# Mutating a minibinder against a COQ9 family protein

The target is a COQ9 family protein from a Geminicoccaceae bacterium.

Target sequence: MQAEEATKMDDTGPGDAADVRRRTKGAIVEAALTHAAFDGWTDDTVLYAAAECEVDSRTARRLFPRGGKDLLAAVDDWLDRRMLRTFDPEALEAMPVRKRIAALVRARFEPLDGHEEAMRRAALAHAMPWAAGSSARRVWRTADRIWEAAGFPDTSADGFSRYSRRGLLVGILASTYLYWLDDRSPNHADSWAFLDRRIDDALKFGRTTAGLTRWLPRLPRGRSGAGASQGRP

Starting binder sequence: DDEEDERIFRAFAKVFSKALIVAAKKMKRFRKEEKKDDEDDDKGDEERKRRRERLRKLAELLFDMFVFAFAAFAIFAAEKEEKKKQ

Folding the sequences together gives this model.
């Protein structure tokens, strides 16, 4: 294998090394889900999961220099990437908006089926003082990724509308997560019904305030033609 | 602008952190009760049902908190946009 020596010539440079690192971290995250149910999201769980993936402890410490804190953060990235890989963008665009959001959120939870205890421990860890700020940043980013995948990047809304879209989606994610943790229904069917209702509520909020702000960008209806009200100051 | 984005994120982060703290306190109590129930199989399915219902209501309340907070942001944004137009 000559990937490292040919990196600059064969597109195996720093980008390829980052890709390998990301995939290795993802494998360790996946293995960690069974360990975290018993040991929590700790430094030891990093090492146990790495050993299961045949990754030595030195490499594991390099991948997760802050141990359990980095492992906890890596779960969110791993879920986001799996969610985004699940759907062809054209298939998403063929759906109504509510179904796009539901599909993306469900795709984030589906890899966690059977790992509810690990994720209950993760929820508690996110609330710790040392984690709450970074947890807020990550969920804010997840909300942005979901809206972008649904076809609504930040450029499709005014400044405050893009914030309210993110905040409401965080509400959807957090509430569904809490509900999902103790849902014993077959295939989490009750969680998906709960999710649908929360998405409906959020979209009704957007329609109710549409005359006040441009919350969703398209729509053939007689939405205000305020357009770019970016008048000169 | 990046300064305003960061200001809004910080306001969001305060709401989110407070919501997490409340949820975490309730979840710690729930886990303590769940472990007791698992240790004592005599506890009925009714107690598990009631605990799940309390978590459901907490989840709905959590969502409502975000809706209420961001209703205020939407109203404020609309007033700011109206002033810019005039």
């Amino acid at each position: 294998m000559q990937a490292e020596e040919a990196t600059k010539m064969d597109d195996t440079g720093p980008g390829d090394a980052a890709d390998v690192r990301r995939r290795t971290k993802g494998a360790i995250v996946e293995a960690a889900l069974t360990h975290a149910a018993f040991d929590g999201w700790t430094d030891d769980t990093v090492l146990y999961a790495a050993a299961e993936c045949e990754v030595d402890s030195r490499t594991a410490r390099r991948l997760f220099p802050r141990g359990g804190k980095d492992l906890l953060a890596a779960v969110d990235d791993w879920l986001d990437r799996r969610m985004l890989r699940t759907f062809d963008p054209e298939a998403l665009e063929a759906m109504p908006v509510r179904k796009r959001i539901a599909a993306l959120v469900r795709a984030r939870f589906e890899p966690l089926d059977g790992h509810e205890e690990a994720m209950r421990r993760a929820a508690l860890a996110h609330a710790m003082p040392w984690a709450a700020g970074s947890s807020a940043r990550r969920v804010w980013r997840t909300a942005d990724r979901i809206w972008e995948a649904a076809g609504f990047p930040d450029t499709s809304a005014d400044g405050f509308s893009r914030y309210s879209r993110r905040g409401l989606l965080v509400g959807i994610l957090a509430s569904t997560y809490l509900y999902w943790l103790d849902d014993r229904s077959p295939n989490h069917a009750d969680s998906w019904a709960f999710l649908d209702r929360r998405i409906d509520d959020a979209l009704k909020f957007g329609r109710t305030t549409a005359g006040l702000t441009r919350w969703l960008p398209r729509l053939p209806r007689g939405r205000s033609g305020a357009g770019a009200s970016q008048g000169r100051p | 602008d990046d300064e305003e984005d960061e200001r809004i994120f910080r306001a969001f982060a305060k709401v989110f952190s407070k919501a997490l703290i409340v949820a975490a306190k309730k979840m710690k109590r729930f886990r303590k009760e769940e472990k007791k129930d698992d240790e004592d199989d005599d506890k009925g399915d009714e107690e598990r049902k009631r605990r799940r219902e309390r978590l459901r209501k907490l989840a709905e309340l959590l969502f409502d908190m975000f809706v209420f907070a961001f209703a205020a942001f939407a109203i404020f944004a609309a007033e700011k946009e109206e002033k810019k137009k005039q």

All structures and all effects on binding described here are computed predictions, not measurements.

## Step 1: Valine in place of Phe70

Phe70, on the binder's second helix, lies against the target's Tyr163, Ser164, Gly167 and Leu168. Valine, when placed in the starting design, favorably shifts predicted binding.

Val70 gives up Tyr163, keeps the other partners and adds the target's Phe205. A compact side chain may fit this stretch of target helix more comfortably than a ring does. The variant becomes the parent, the best design so far and the one on which the next mutation is made.

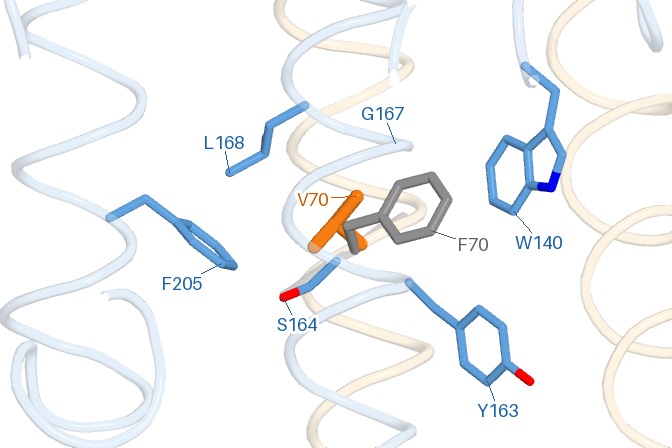
Valine (orange) in place of binder Phe70 (gray), with target residues in blue, including Tyr163, Ser164, Gly167, Leu168 and Phe205. Only one of the repeated predictions is pictured each time, with dashes for its possible hydrogen bonds; only those that persist from model to model count as bonds in the text.

## Step 2: Glutamate in place of Phe9

On the binder's first helix, Phe9 rests against the target's Ala136, Arg137 and Trp140. Versus the parent, the glutamate variant is predicted to be much the weaker binder.

Glu9 touches only Trp140, and the salt bridge from binder Glu6 to target Arg137 is lost. A carboxylate probably cannot replace the ring's broad nonpolar face, even with an arginine nearby. The parent keeps Phe9.

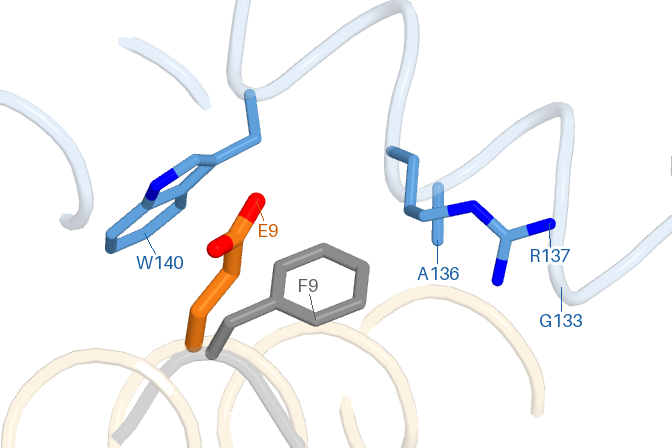
Glutamate in place of binder Phe9, beside target Ala136, Arg137 and Trp140.

## Step 3: Leucine in place of Ala13

Ala13, a turn further along the first helix, only grazes the target's Ala136. With leucine here, the binder is expected to hold the target more loosely.

Leu13 makes fuller contact with Ala136, so the contacts alone do not explain the loss. The space between the helices may simply suit a small residue. Alanine stays.

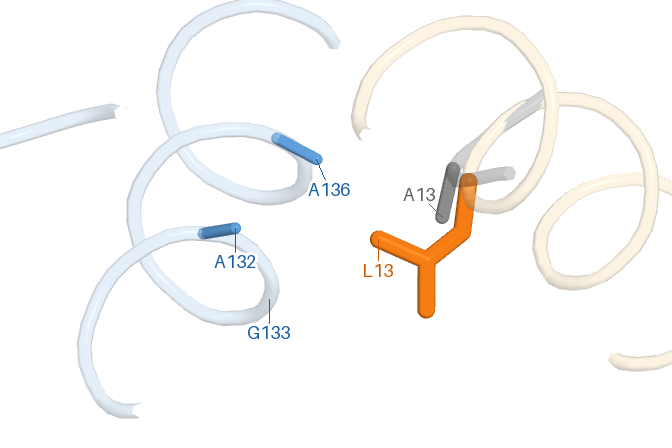
Leucine in place of binder Ala13, with target Ala132, Gly133 and Ala136.

## Step 4: Isoleucine in place of Asp5

Asp5, early in the first helix, forms a salt bridge with the target's Arg162 and lies against its Tyr163, to which it also hydrogen-bonds. Isoleucine, when placed in the parent, shifts predicted binding sharply for the worse.

The variant cannot be positioned reliably on the target, so its contacts are unknown. Isoleucine can form neither of aspartate's polar side-chain interactions, which plausibly accounts for the drop. Asp5 is retained.

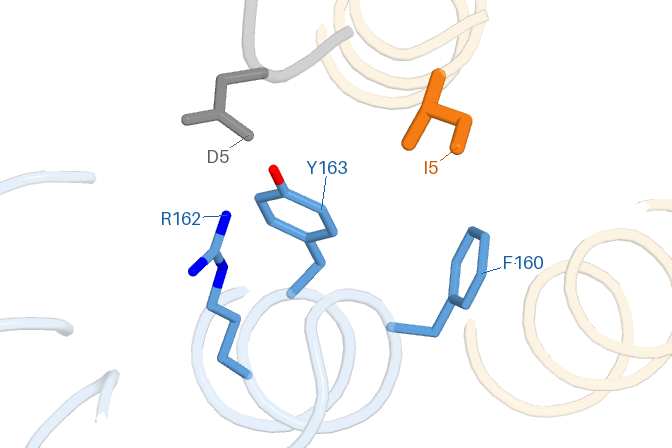
Isoleucine in place of binder Asp5, with the variant laid onto the parent's pose near target Phe160, Arg162 and Tyr163.

## Step 5: Serine in place of Ala77

Ala77, late in the second helix, brushes the target's Phe160. The serine variant is predicted to be about as good a binder as the parent.

Ser77 has no lasting contact with the target, which suggests that alanine's light touch contributes little. The mutation is not carried forward.

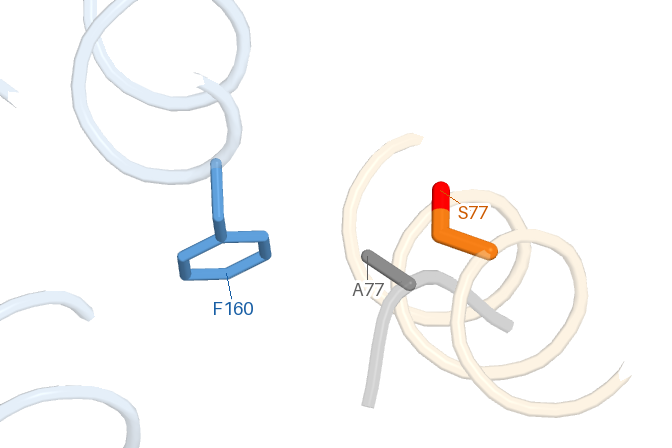
Serine in place of binder Ala77, near target Phe160.

## Step 6: Tyrosine in place of Phe16

Phe16, on the first helix, covers the target's Ser135, Ala136, Val139 and Val170. With tyrosine here, the binder is expected to hold the target much as the parent does.

Tyr16 meets the same residues. The ring common to both side chains appears to do the work, and the hydroxyl is tolerated without benefit. The parent is unchanged.

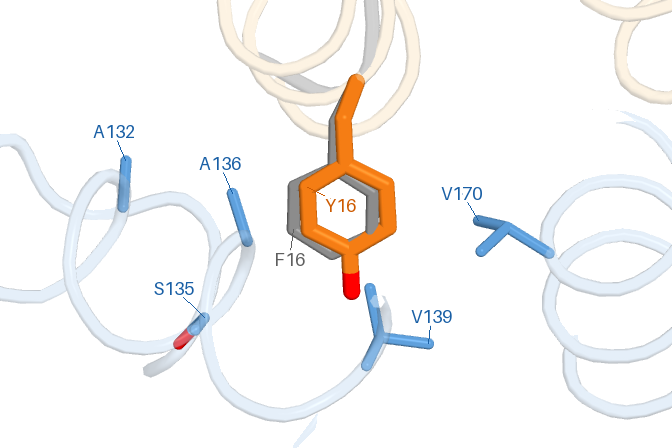
Tyrosine in place of binder Phe16, with target Ser135, Ala136, Val139 and Val170.

## Step 7: Phenylalanine in place of Glu81

Glu81, near the end of the second helix, has no consistent partner on the target. Placing phenylalanine here unfavorably shifts computed binding.

Phe81 just reaches the target's Phe160, and the contacts give no clear cause for the decline. One possibility is that a largely exposed ring is a poor trade for a well-solvated, helix-favoring glutamate. Glu81 remains.

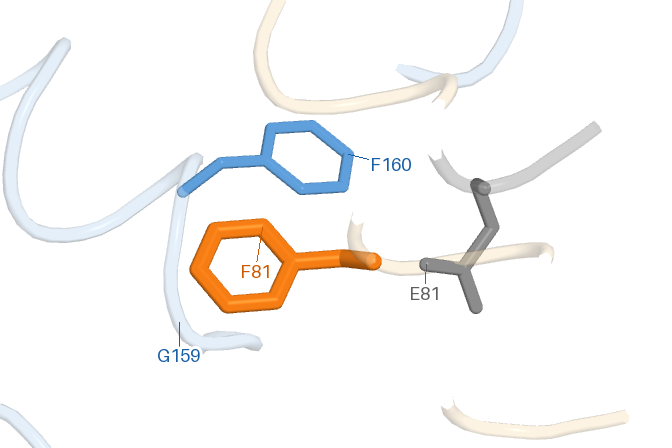
Phenylalanine in place of binder Glu81, with the parent laid onto the variant's pose near target Gly159 and Phe160.

## Step 8: Methionine in place of Ile8

Ile8, on the first helix, leans on the target's Tyr163. Versus the parent, the methionine variant is modelled as a roughly equal binder.

Met8 also lies against Tyr163, so either nonpolar side chain seems adequate. Binder Asp5 gains a backbone hydrogen bond to the same tyrosine, with no evident benefit. The parent keeps Ile8.

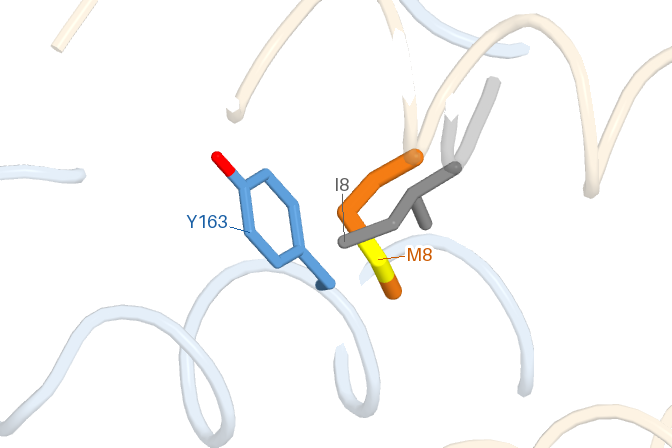
Methionine in place of binder Ile8, beside target Tyr163.

## Step 9: Leucine in place of Phe9

This mutation sets an aliphatic side chain where Phe9 meets the target's Ala136, Arg137 and Trp140. With leucine, the binder is predicted to hold the target more loosely.

Leu9 keeps no stable contact with the target. Being hydrophobic is apparently not enough here, and the reach and flat face of a ring probably matter. The mutation is dropped.

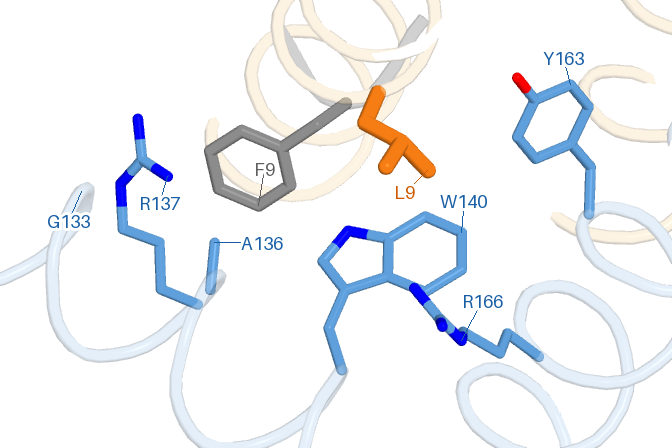
Leucine in place of binder Phe9, with target residues including Ala136, Arg137 and Trp140.

## Step 10: Serine in place of Phe9

A small polar residue now replaces the same ring against target Ala136, Arg137 and Trp140. Serine, when placed in the parent, causes a large unfavorable shift in predicted binding.

Ser9 hydrogen-bonds to Trp140, but the ring's packing is gone. Along the helix, binder Glu6, Phe16 and Leu20 lose their respective interactions with target Arg137, Ser135 and His126. A hydrogen bond seems to be poor compensation for a ring that may help seat the whole helix. Phe9 stays.

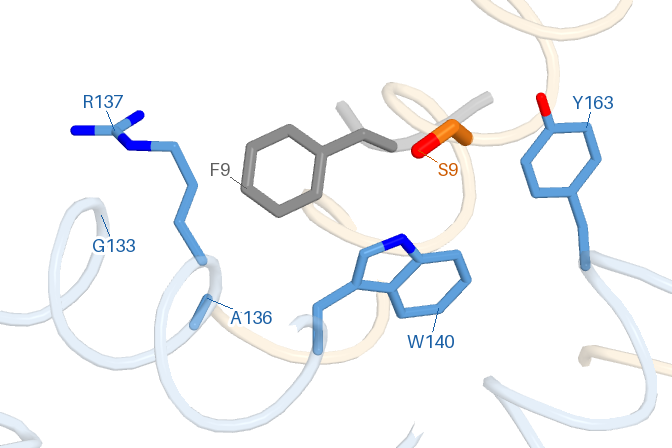
Serine in place of binder Phe9, with target residues including Ala136, Arg137 and Trp140.

## Step 11: Tyrosine in place of Met27

In the parent, Met27 of the first helix touches the target's Arg120, Leu178 and Leu181. Versus that parent, the tyrosine variant is predicted to be the stronger binder.

Tyr27 lies against both leucines and target Asp182, and hydrogen-bonds to the aspartate. Binder Arg31 also gains a salt bridge to Asp182. Tyrosine probably suits this border between nonpolar and charged surface, offering a ring to the leucines and a hydroxyl to the carboxylate. This variant, with Val70 and Tyr27, becomes the parent.

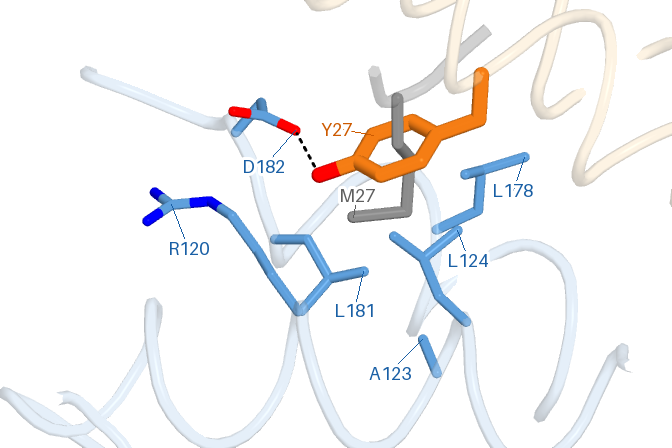
Tyrosine in place of binder Met27, with target residues including Arg120, Leu178, Leu181 and Asp182.

## Step 12: Alanine in place of Ser17

Ser17, midway along the first helix, lightly touches the target's Ala132 and Gly133. With alanine here, the binder is expected to hold the target about as well as before.

Ala17 skims only Ala132, and the serine hydroxyl appears to be dispensable. The mutation is not adopted.

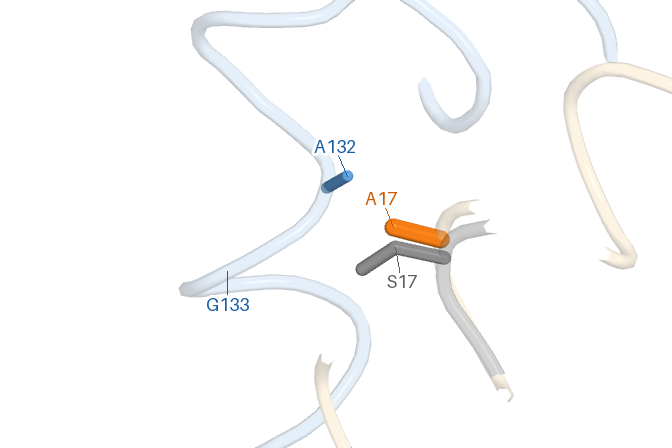
Alanine in place of binder Ser17, near target Ala132 and Gly133.

## Step 13: Leucine in place of Phe30

Phe30, late in the first helix, sits against the target's Asp182. Leucine, when placed in the parent, leaves predicted binding about where it was.

Leu30 has no persistent target contact, and a salt bridge from binder Glu60 to target Arg198 is among the losses elsewhere. A phenyl ring against a carboxylate probably offers little to begin with. The parent keeps Phe30.

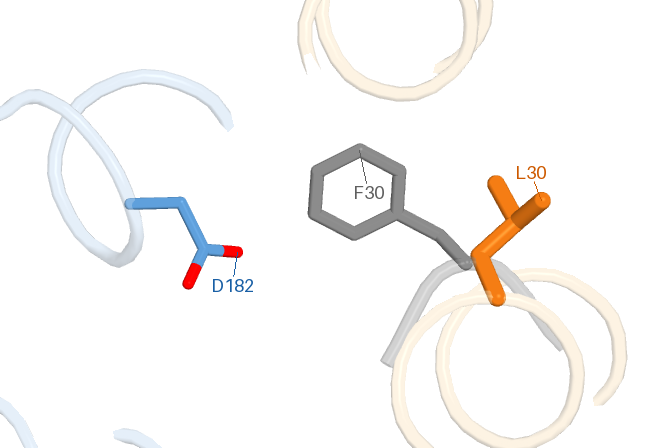
Leucine in place of binder Phe30, near target Asp182.

## Step 14: Tryptophan in place of Phe9

Tryptophan brings a larger ring system to the site where Phe9 touches target Ala136, Arg137 and Trp140. Versus the parent, this variant is predicted to be about an equally good binder.

Trp9 keeps all of those partners, while its neighbors adjust: binder Asp5 trades target Arg162 for Arg166, and binder Phe16 leaves Ser135 and Ala136 for Trp140. Taken with glutamate, leucine and serine, this suggests that position 9 needs an aromatic face but gains nothing from a bigger one. Phe9 is retained.

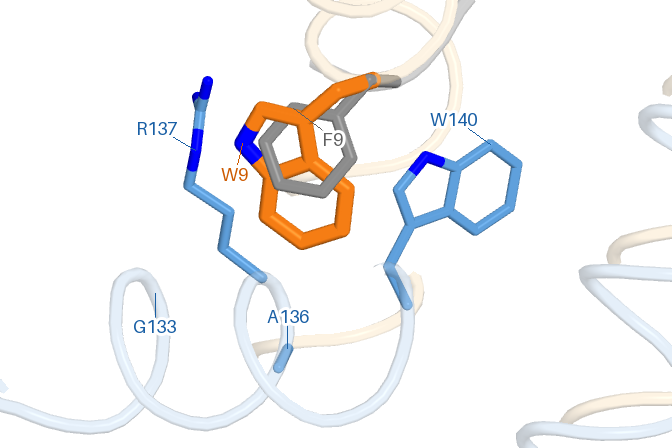
Tryptophan in place of binder Phe9, beside target Ala136, Arg137 and Trp140.

## Step 15: Methionine in place of Arg52

Arg52, on the second helix, makes only glancing contact with the target's Tyr179 and Asp190. With methionine here, the binder is predicted to hold the target more tightly.

Met52 settles against target Tyr179, Asp182 and Asp183. Nearby, binder Leu55 gains target Leu178, and binder Ala59 exchanges Tyr179 for Ser175. Although the surroundings are acidic, the arginine forms no salt bridge there, so a flexible nonpolar chain that packs closely may be worth more than the charge. Met52 joins the parent.

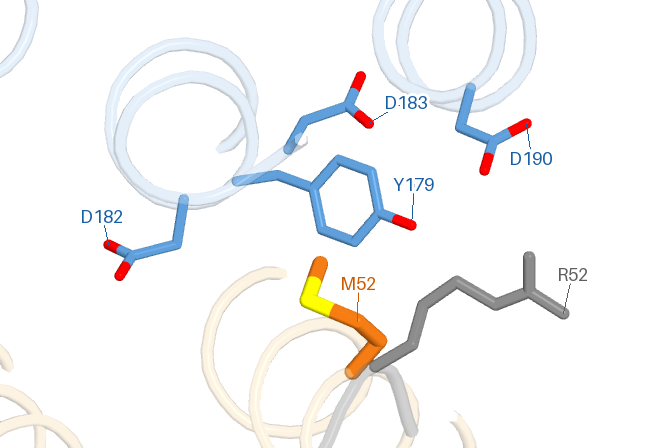
Methionine in place of binder Arg52, with target Tyr179, Asp182, Asp183 and Asp190.

## Step 16: Methionine in place of Ile8, on the new parent

Ile8 still touches the target's Tyr163, now in a binder that also carries Tyr27 and Met52. Methionine, when placed in this parent, leaves computed binding essentially unchanged.

Met8 keeps the contact, binder Glu4 also reaches Tyr163, and the backbone hydrogen bond of step 8 returns. Added contacts around this tyrosine again seem to bring no advantage. Ile8 stays.

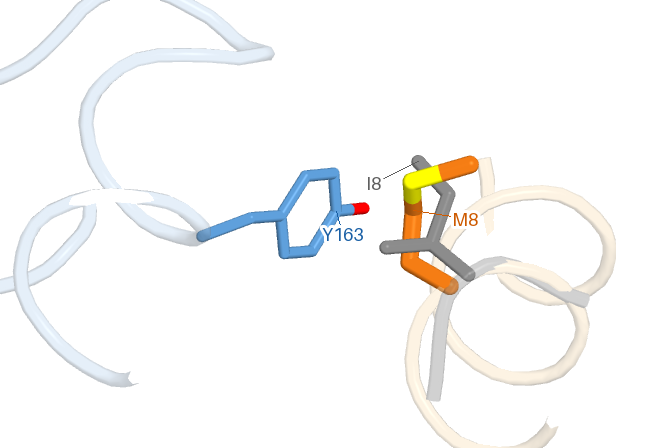
Methionine in place of binder Ile8, next to target Tyr163.

## Step 17: Glycine in place of Phe73

Phe73, on the second helix, lies against the target's Phe160. Versus the parent, the glycine variant is predicted to bind about equally well.

Gly73 hardly reaches Phe160. That a whole ring can go, even for a residue that tends to destabilize helices, suggests that this contact is peripheral. The parent keeps Phe73.

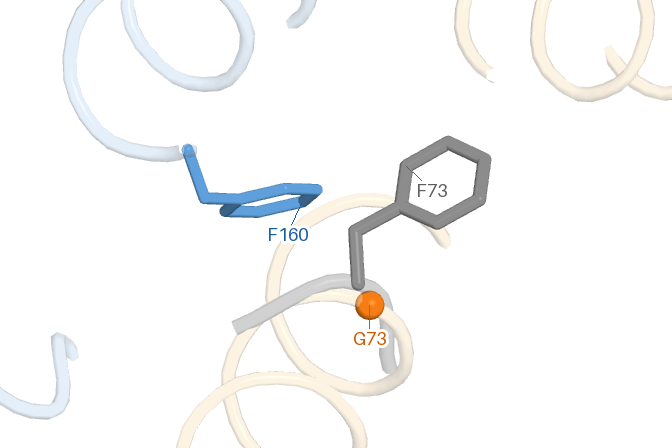
Glycine in place of binder Phe73, near target Phe160.

## The resulting design

The best design overall is that of step 15, with tyrosine in place of Met27, methionine in place of Arg52 and valine in place of Phe70. Its predicted binding is far better than that of the starting design, and its interface is modelled with confidence.

Final binder sequence: DDEEDERIFRAFAKVFSKALIVAAKKYKRFRKEEKKDDEDDDKGDEERKRRMERLRKLAELLFDMFVFAVAAFAIFAAEKEEKKKQ

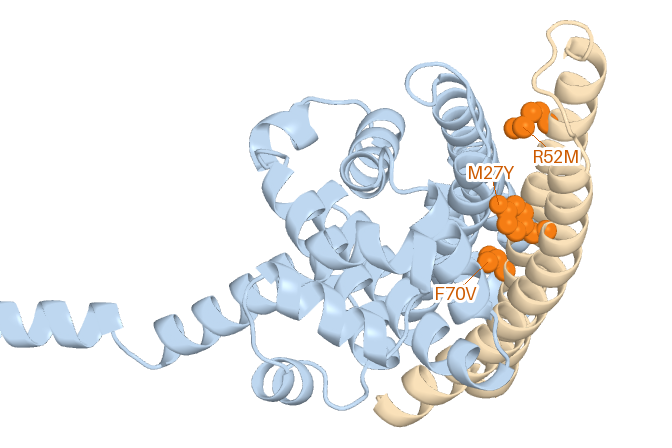
The final complex, with the target in pale blue, the binder in pale orange, and binder Tyr27, Met52 and Val70 as orange spheres.

## What this target wants from a binder

On the binder's first helix, the predictions favor an aromatic residue at position 9, phenylalanine or tryptophan, against target Ala136, Arg137 and Trp140. They favor aspartate at position 5, facing target Arg162 and Tyr163, although isoleucine is the only alternative tried. Position 27 benefits from tyrosine, which both covers target Leu178 and Leu181 and hydrogen-bonds to Asp182. Position 16 accepts phenylalanine or tyrosine, and position 8 isoleucine or methionine.

On the second helix, the predictions favor nonpolar side chains of moderate size: methionine at 52, against target Tyr179, and valine at 70, against target Gly167, Leu168 and Phe205. Binder Phe12, Phe63 and Phe66 also line the modelled interface around target Val170 and Gly171, but their importance is untested. The mutations at binder positions 17, 30, 73 and 77 make little difference.

The predictions argue against a nonaromatic residue at binder position 9, especially a polar or charged one, and against giving up the polar interactions of Asp5. They also disfavor leucine at 13 and phenylalanine at 81, where added hydrophobic bulk touches the target yet weakens predicted binding.